Scientist: The target is a DUF6508 domain-containing protein from Phascolarctobacterium succinatutens.

Target sequence: TFVSYSIAVNNLADDIYKFAKESNEIVPSKYAEILQANGIEWGYDSMMKADASELDAQCILALLIASLRAERFCDGVLLGFIKNGAVTRWLKRLQELDEA

Starting minibinder: SESFWERLEERVEELAEEYGHEEVEPDDPDERLVQRVFMYRFMGGGTLESYGLSPEVLERIRDIAQRFLREAPEGSIRHEALRYVLRAVAEAQ

A model of the two together, with the target as the first chain:
């Protein structure tokens, strides 16, 4: 069934925020501080270059939340992270950590 | 669970197919400018200085973003994005 971009973004965001709340890994508003503590700037190049295999669940959720928040201000940011493979890497890492 | 991660993978695949994606631009020219500045700084990998904006243009961007910021609720995504734009302008000055 066809799903518009904005609806699909909302569906993904709902799942991510629910996971963050249930896992209690992160206060969503603190994503910027967490990224900074890990040497990651809120920005496309820095975020996509971060080595997800080295990051804990808190930081991965911060990356996901940071990308979702940028998308809400500026259309297409999240799609960029999806097409460059970053979101897939972040989600796979988060799954590994959840299942460990 | 497995079904949760499978659902997330499916949602990412749906987005990658770009079904129904349409660019949305605000009608307000000042809003368009601020959003464009956000995009330049966020996506460009460097400071706004690399785009060669004149001091007059930078001051205009700052004034617009400050005006919008006064109306944006503290803690909101809009507030965060406007503060980001203001920091980007300050970097370039």
């Amino acid at each position: 069934t066809f799903v518009s971009y904005s609806i699909a973004v909302n569906n993904l965001a709902d799942d991510i925020y629910k996971f963050a709340k249930e896992s209690n890994e992160i206060v969503p508003s603190k994503y910027a501080e967490i990224l900074q503590a890990n040497g990651i700037e809120w920005g496309y190049d820095s975020m996509m270059k971060a080595d997800a295999s080295e990051l804990d669940a808190q930081c991965i959720l911060a990356l996901l939340i940071a990308s979702l928040r940028a998308e809400r201000f500026c259309d297409g940011v999240l799609l960029g992270f999806i097409k460059n493979g970053a979101v897939t890497r972040w989600l796979k890492r988060l799954q590994e950590l959840d299942e460990a | 669970s497995e079904s949760f991660w499978e659902r997330l993978e499916e949602r990412v695949e749906e987005l990658a197919e770009e079904y129904g994606h349409e660019e949305v631009e605000p009608d307000d020219p000042d809003e368009r400018l601020v959003q464009r500045v956000f995009m330049y700084r966020f996506m460009g990998g460097g400071t706004l200085e690399s785009y060669g904006l004149s001091p007059e243009v930078l001051e205009r961007i700052r004034d617009i973003a400050q005006r919008f910021l006064r109306e944006a609720p503290e803690g909101s995504i809009r507030h965060e994005a406007l503060r980001y734009v203001l920091r980007a302008v300050a970097e370039a000055q």

All structures and outcomes here are computed predictions, with no experiment behind them.

How does the binder fare with Gly20Glu/Ile77Thr?

Colleague: It ranks better than the start and becomes the current lead. In binder helix 4, Ile77 lies against target Arg69 and Arg72, while the smaller threonine keeps only Arg69. Loop position 20 has no lasting target contact either way, but neighboring Tyr19 gains target Ser4 and Tyr5. Either swap could be responsible.

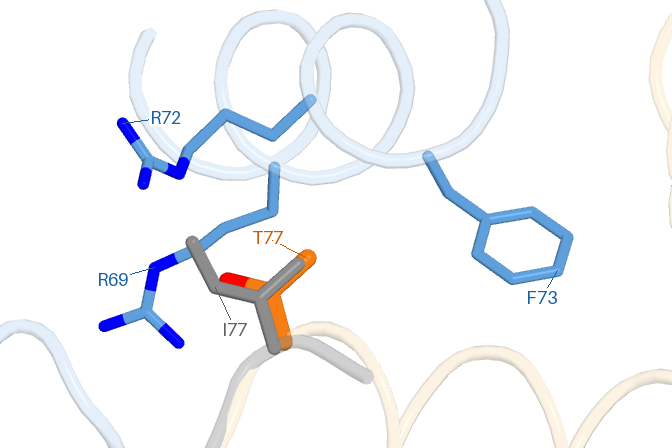
Ile77Thr, with the old side chain gray, the new one orange, and target Arg69, Arg72 and Phe73 blue. In every panel, a dashed line is a polar contact in that particular model; the discussion ignores those that don't recur across predictions.

Scientist: What about adding Arg11Gln/Gly45Tyr?

Colleague: That is expected to enhance affinity, so both swaps stay. In helix 1, Arg11 forms a salt bridge with target Asp15. Glutamine gives that up, but hydrogen-bonds to the backbone of target Asn11 and stays against Leu12, suggesting that a charge is optional here. The binder's loop residue Tyr45 finds no stable partner.

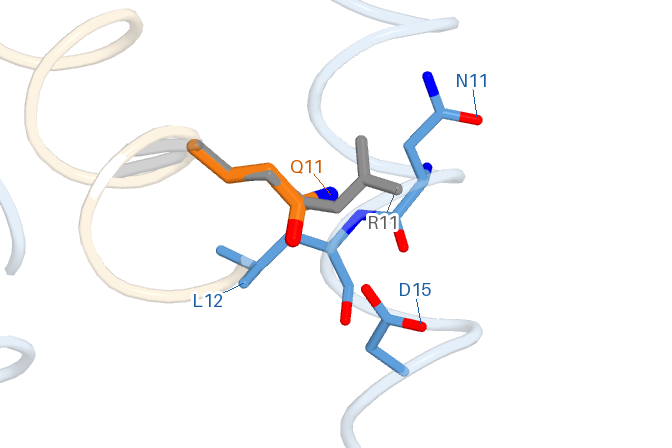
Arg11Gln beside target Asn11, Leu12 and Asp15.

Scientist: And Tyr45Thr/Thr77Ala/Glu80Asp/Tyr84Phe?

Colleague: This mutant outperforms the current lead in silico and replaces it. In helix 4, Ala77 recovers target Arg72. The shorter Asp80 preserves the hydrogen bond to target Tyr31 and the salt bridge to Arg69, and adds Trp42. Phe84 still meets that tryptophan, though without tyrosine's hydrogen bond, and Thr45 stays off the interface. Smaller side chains may seat the helix more snugly, but no swap is isolated.

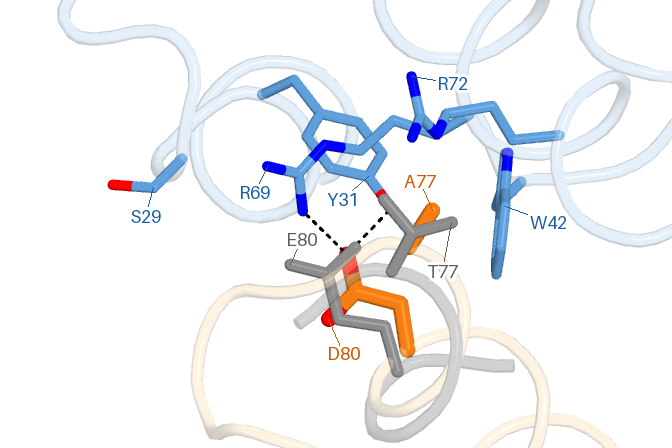
Glu80Asp and Thr77Ala with target Ser29, Tyr31, Trp42, Arg69 and Arg72.

Scientist: How does Glu18Val/Met43Ile do?

Colleague: It scores below the current lead and is dropped. Val18 in helix 1 reaches target Leu79 and Lys83, where glutamate has no regular partner, and Ile43 in helix 2 keeps methionine's contact with target Tyr44. However, binder Tyr19 loses target Tyr5, Ala8 and its hydrogen bond to Val3, which may outweigh the gains.

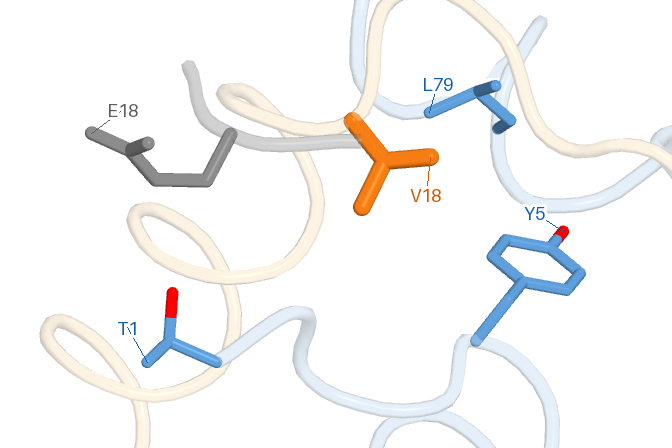
Glu18Val near target Thr1, Tyr5 and Leu79.

Scientist: What comes of Phe4Asp/Glu20Ile/Val34Thr/Ser76Asp?

Colleague: It ranks far worse. Phe4 in helix 1 covers target Asp15 and Phe19, and aspartate loses both. Putting an acid in place of a ring near another acid is a plausible cause, though it is one swap of four. Binder Thr34 retains target Phe73, while loop residues Ile20 and Asp76 hold nothing consistently.

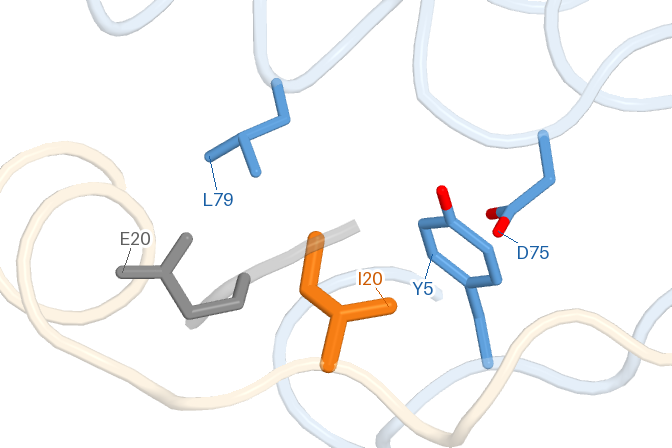
Glu20Ile near target Tyr5, Asp75 and Leu79, with the old binder overlaid on the new pose.

Scientist: And Trp5Phe/Gln35Asn?

Colleague: The pair is expected to reduce affinity. Trp5 in helix 1 nestles among target Phe19, Leu94, Gln95 and Asp98. Phenylalanine meets the same residues but lacks the ring NH that bonds to Asp98. In helix 2, the shorter Asn35 loses glutamine's hydrogen bond to the backbone of target Phe73. Either missing bond could matter.

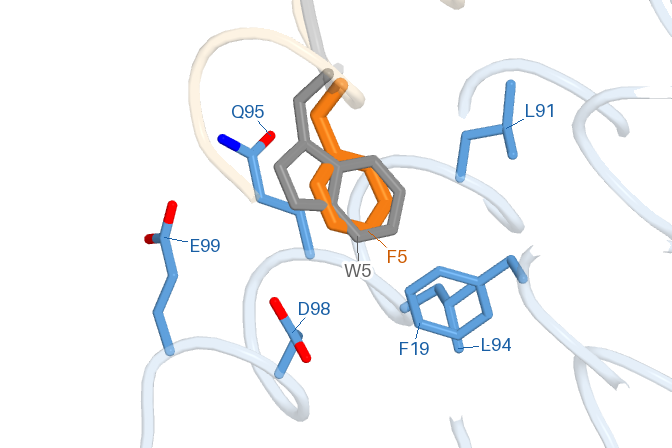
Trp5Phe among target Phe19, Leu94, Gln95 and Asp98.

Scientist: Where does Trp5Ser/Ala77Gln land?

Colleague: Far below the current lead. Of tryptophan's target partners, serine retains only Gln95, and the binder shifts position. Binder Gln77 adds a hydrogen bond to target Arg72, but that apparently cannot make up for removing a large aromatic anchor.

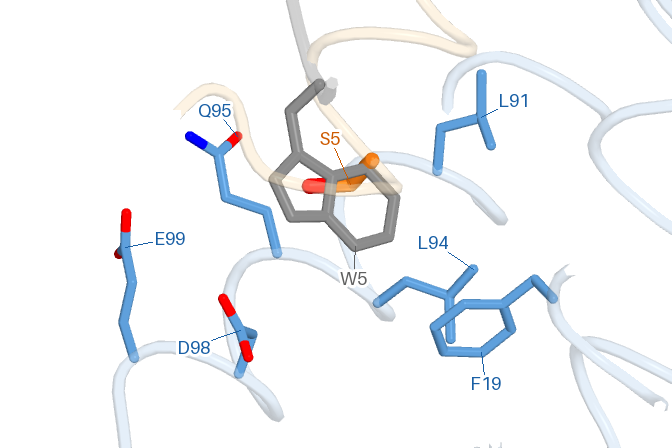
Trp5Ser facing target Phe19, Leu94, Gln95 and Asp98.

Scientist: What about Tyr19His/Phe84Met?

Colleague: This mutant underperforms in silico. In the loop after helix 1, histidine still touches target Val3 and Tyr5, but loses tyrosine's contact with Ala8 and the hydrogen bonds to Val3 and Lys83. Binder Met84 stays on target Trp42. Histidine's shorter reach or the missing ring at 84 could explain the decline.

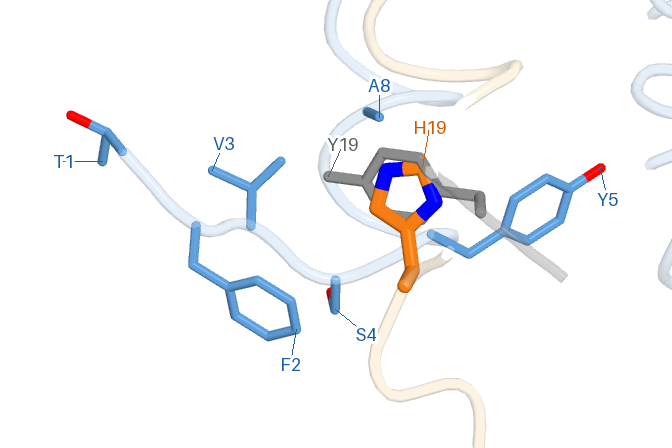
Tyr19His beside target Val3, Ser4, Tyr5 and Ala8.

Scientist: How about Leu15Ile/Ala16Leu?

Colleague: It ranks worse, although both helix 1 positions gain contacts. Ile15 adds target Val9 and Leu12, and Leu16 leans on target Ile82 and Lys83 in place of alanine's backbone hydrogen bond to Lys83. Binder Trp5 and Tyr19 also lose hydrogen bonds, so the altered shape and bulk may disturb how the helix sits.

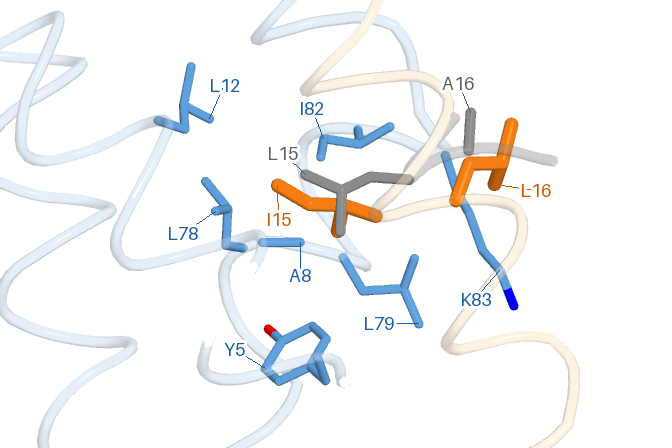
Leu15Ile and Ala16Leu with target Tyr5, Ala8, Leu12, Ile82 and Lys83.

Scientist: And Pro29Glu/Phe84Glu?

Colleague: That is expected to reduce affinity sharply. Position 29 in helix 2 stays clear of the target. Glu84 still touches target Trp42, but binder Asp80 no longer does. A carboxylate probably suits that aromatic surface poorly and may repel Asp80, though removing proline could also affect the binder's fold.

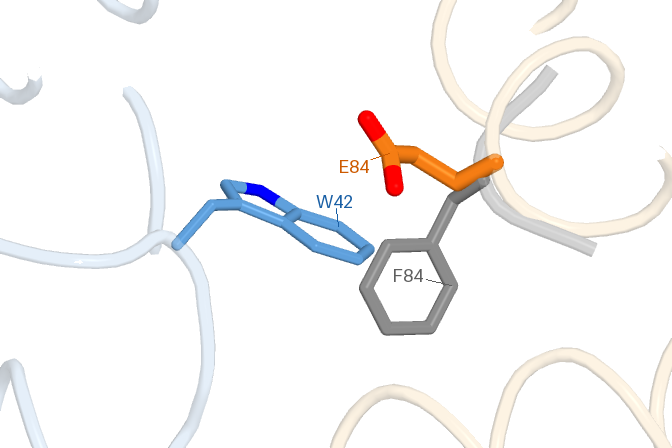
Phe84Glu against target Trp42.

Scientist: What does Trp5Ser/Tyr19Asn do?

Colleague: It scores far below the current lead. Ser5 again holds only target Gln95, while Asn19 gives up tyrosine's whole network and merely grazes target Leu79. The binder moves, as might be expected when aromatic anchors disappear from both ends of helix 1.

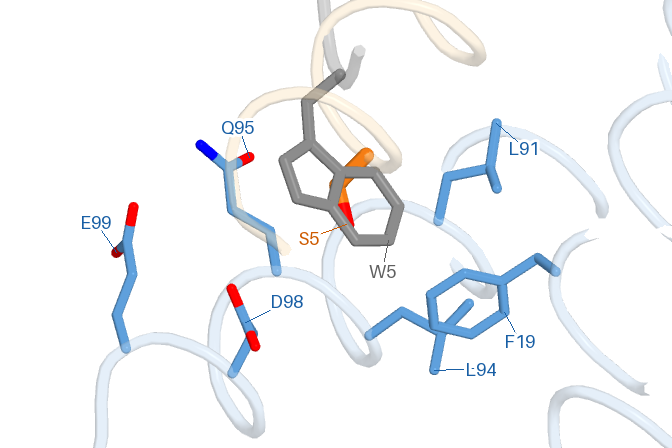
Trp5Ser with target Phe19, Leu91, Leu94, Gln95 and Asp98.

Scientist: How does Gln11Phe/His21Phe compare?

Colleague: It underperforms in silico by a wide margin. Phe11 touches target Asn11 instead of Leu12. In the binder loop, Phe21 keeps target Asp75 and Gly76 and adds Tyr5, but cannot form histidine's hydrogen bond to the Asp75 backbone. Binder Leu15, Ala16 and Tyr19 also lose interactions, suggesting that the new rings unsettle their neighbors.

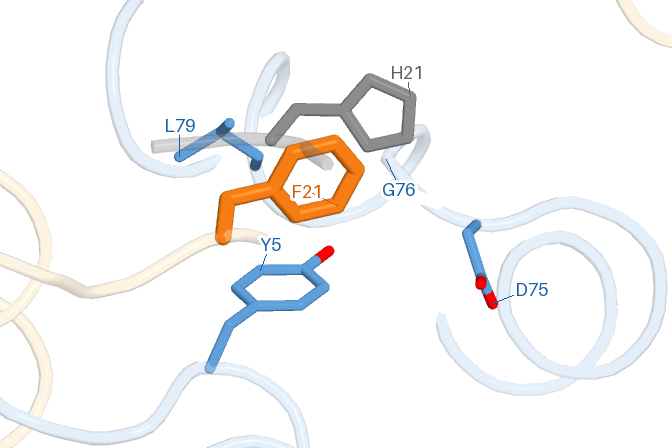
His21Phe near target Tyr5, Asp75, Gly76 and Leu79.

Scientist: And His21Asp/Met39Arg?

Colleague: This one scores above the current lead, and both swaps carry forward. Asp21 lets go of the target. In helix 2, Arg39 keeps methionine's contact with target Cys74, loses Val77, and hydrogen-bonds to the Asp75 backbone, histidine's former partner. A long, positive side chain plausibly suits that acidic neighborhood. Binder Tyr19 and Glu22 gain contacts too, so the credit is uncertain.

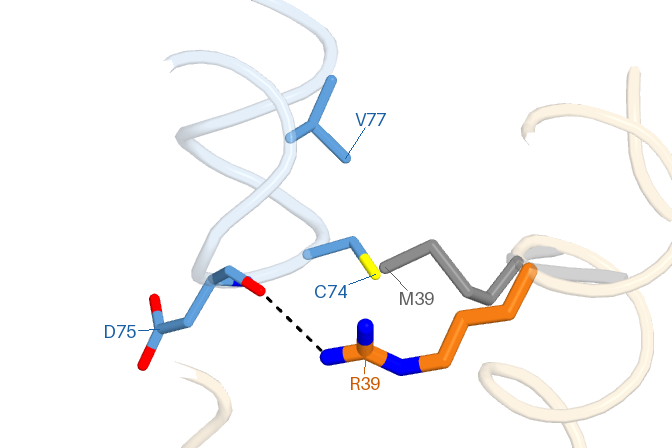
Met39Arg beside target Cys74, Asp75 and Val77.

Scientist: What about Glu18Met/Arg39Phe?

Colleague: It ranks worse. Glu18 now rests on target Phe2, whereas methionine turns to Tyr5 and Ala8, perhaps crowding binder Tyr19, which loses target Val3. Phe39 keeps target Cys74, but its side chain has no donor for the Asp75 backbone.

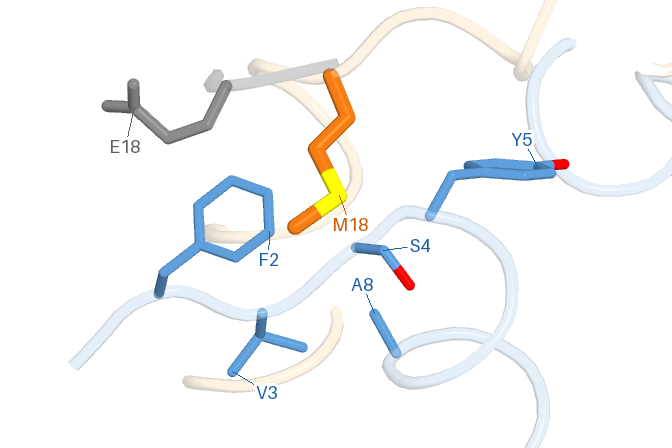
Glu18Met among target Phe2, Val3, Tyr5 and Ala8.

Scientist: And Leu8Met/Asp80Val?

Colleague: Together they are expected to reduce affinity. Met8 in helix 1 keeps target Asp15 and Leu91 and adds Leu12. Val80 retains target Trp42 but forfeits the Tyr31 hydrogen bond and Arg69 salt bridge. Those polar losses seem the likelier cause.

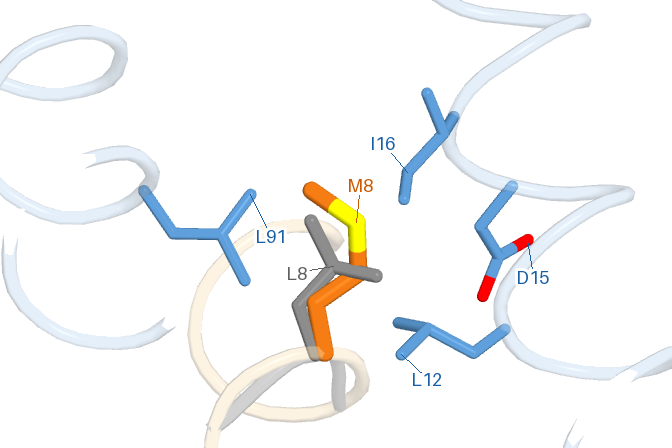
Leu8Met with target Leu12, Asp15, Ile16 and Leu91.

Scientist: How does Trp5Phe/Glu20Gly/Arg39Met/Ala77Ser fare?

Colleague: It scores below the current lead. Phe5 lacks the hydrogen bond to target Asp98, and Met39 trades the bond to target Asp75 for contact with Val77. Binder Gly20 remains peripheral and Ser77 keeps both target arginines, so the lost hydrogen bonds offer the simplest explanation.

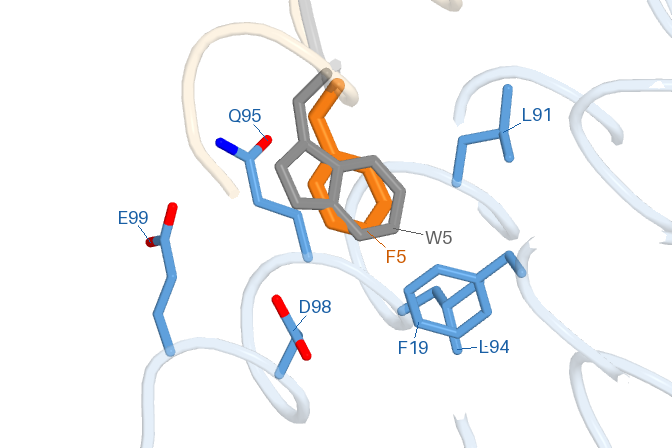
Trp5Phe beside target Phe19, Leu94, Gln95 and Asp98.

Scientist: What happens with Ala16Ile/Phe38Tyr?

Colleague: The mutant ranks far worse. Phe38 in helix 2 sits among target Trp42, Ala70, Phe73 and Cys74. Tyrosine loses the first two, perhaps because its hydroxyl fits poorly in a nonpolar pocket. Ile16 gains target Ile82 while binder Val12 loses it, so crowding along helix 1 may contribute.

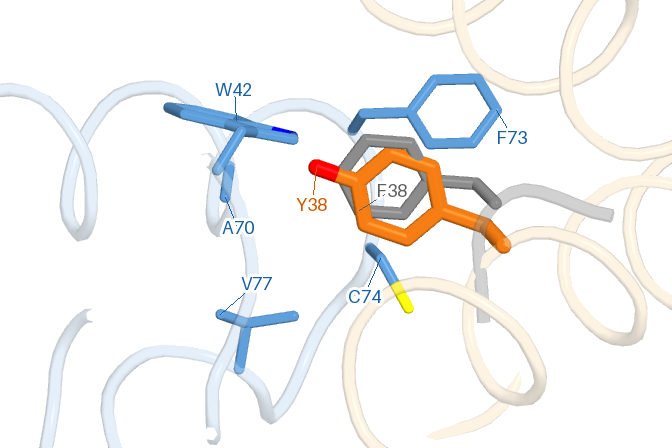
Phe38Tyr among target Trp42, Ala70, Phe73, Cys74 and Val77.

Scientist: Which design is best overall?

Colleague: The His21Asp/Met39Arg mutant, which ranks far better than the start. Altogether it carries Arg11Gln/Gly20Glu/His21Asp/Met39Arg/Gly45Thr/Ile77Ala/Glu80Asp/Tyr84Phe, and its interface is predicted with confidence.

Final sequence: SESFWERLEEQVEELAEEYEDEEVEPDDPDERLVQRVFRYRFMGTGTLESYGLSPEVLERIRDIAQRFLREAPEGSARHDALRFVLRAVAEAQ

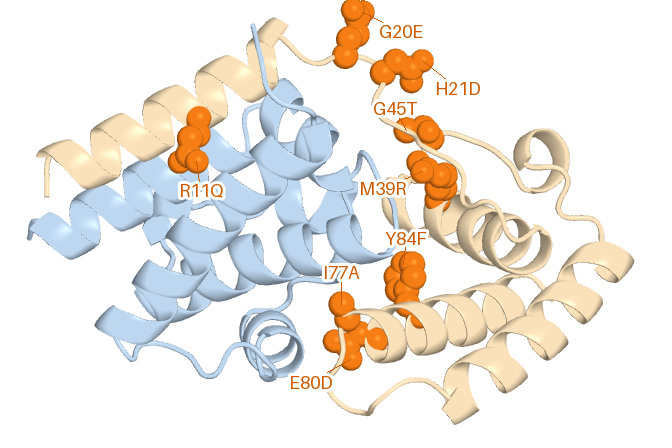
The final complex, with the target pale blue, the binder pale orange and side chains that differ from the start as orange spheres.

Scientist: So what does this target want from a binder?

Colleague: The predictions favor aromatic anchors supported by well-placed polar groups, though every preference is inferred from swaps made in combination. Along binder helix 1, Phe4 and Trp5 cover target Phe19, with the tryptophan also bonding to Asp98. Neutral Gln11 is accommodated, Leu15 and a small Ala16 suit the stretch by target Ile82 and Lys83, and Tyr19 grips the target's N-terminal segment.

In helix 2, they favor Phe38 between target Trp42 and Phe73, with long donors, Gln35 and Arg39, reaching the target backbone at Phe73 and Asp75. Binder Phe42, never varied, is embedded around target Tyr44. In helix 4, they favor a small Ala77, an acidic Asp80 for target Tyr31 and Arg69, and Phe84 against target Trp42.

They disfavor small or charged replacements for the aromatic anchors, a hydroxyl at binder position 38, extra bulk at 16, and nonpolar swaps that sacrifice the polar bonds at 39 or 80. New contacts are a poor guide when they come at the expense of established ones.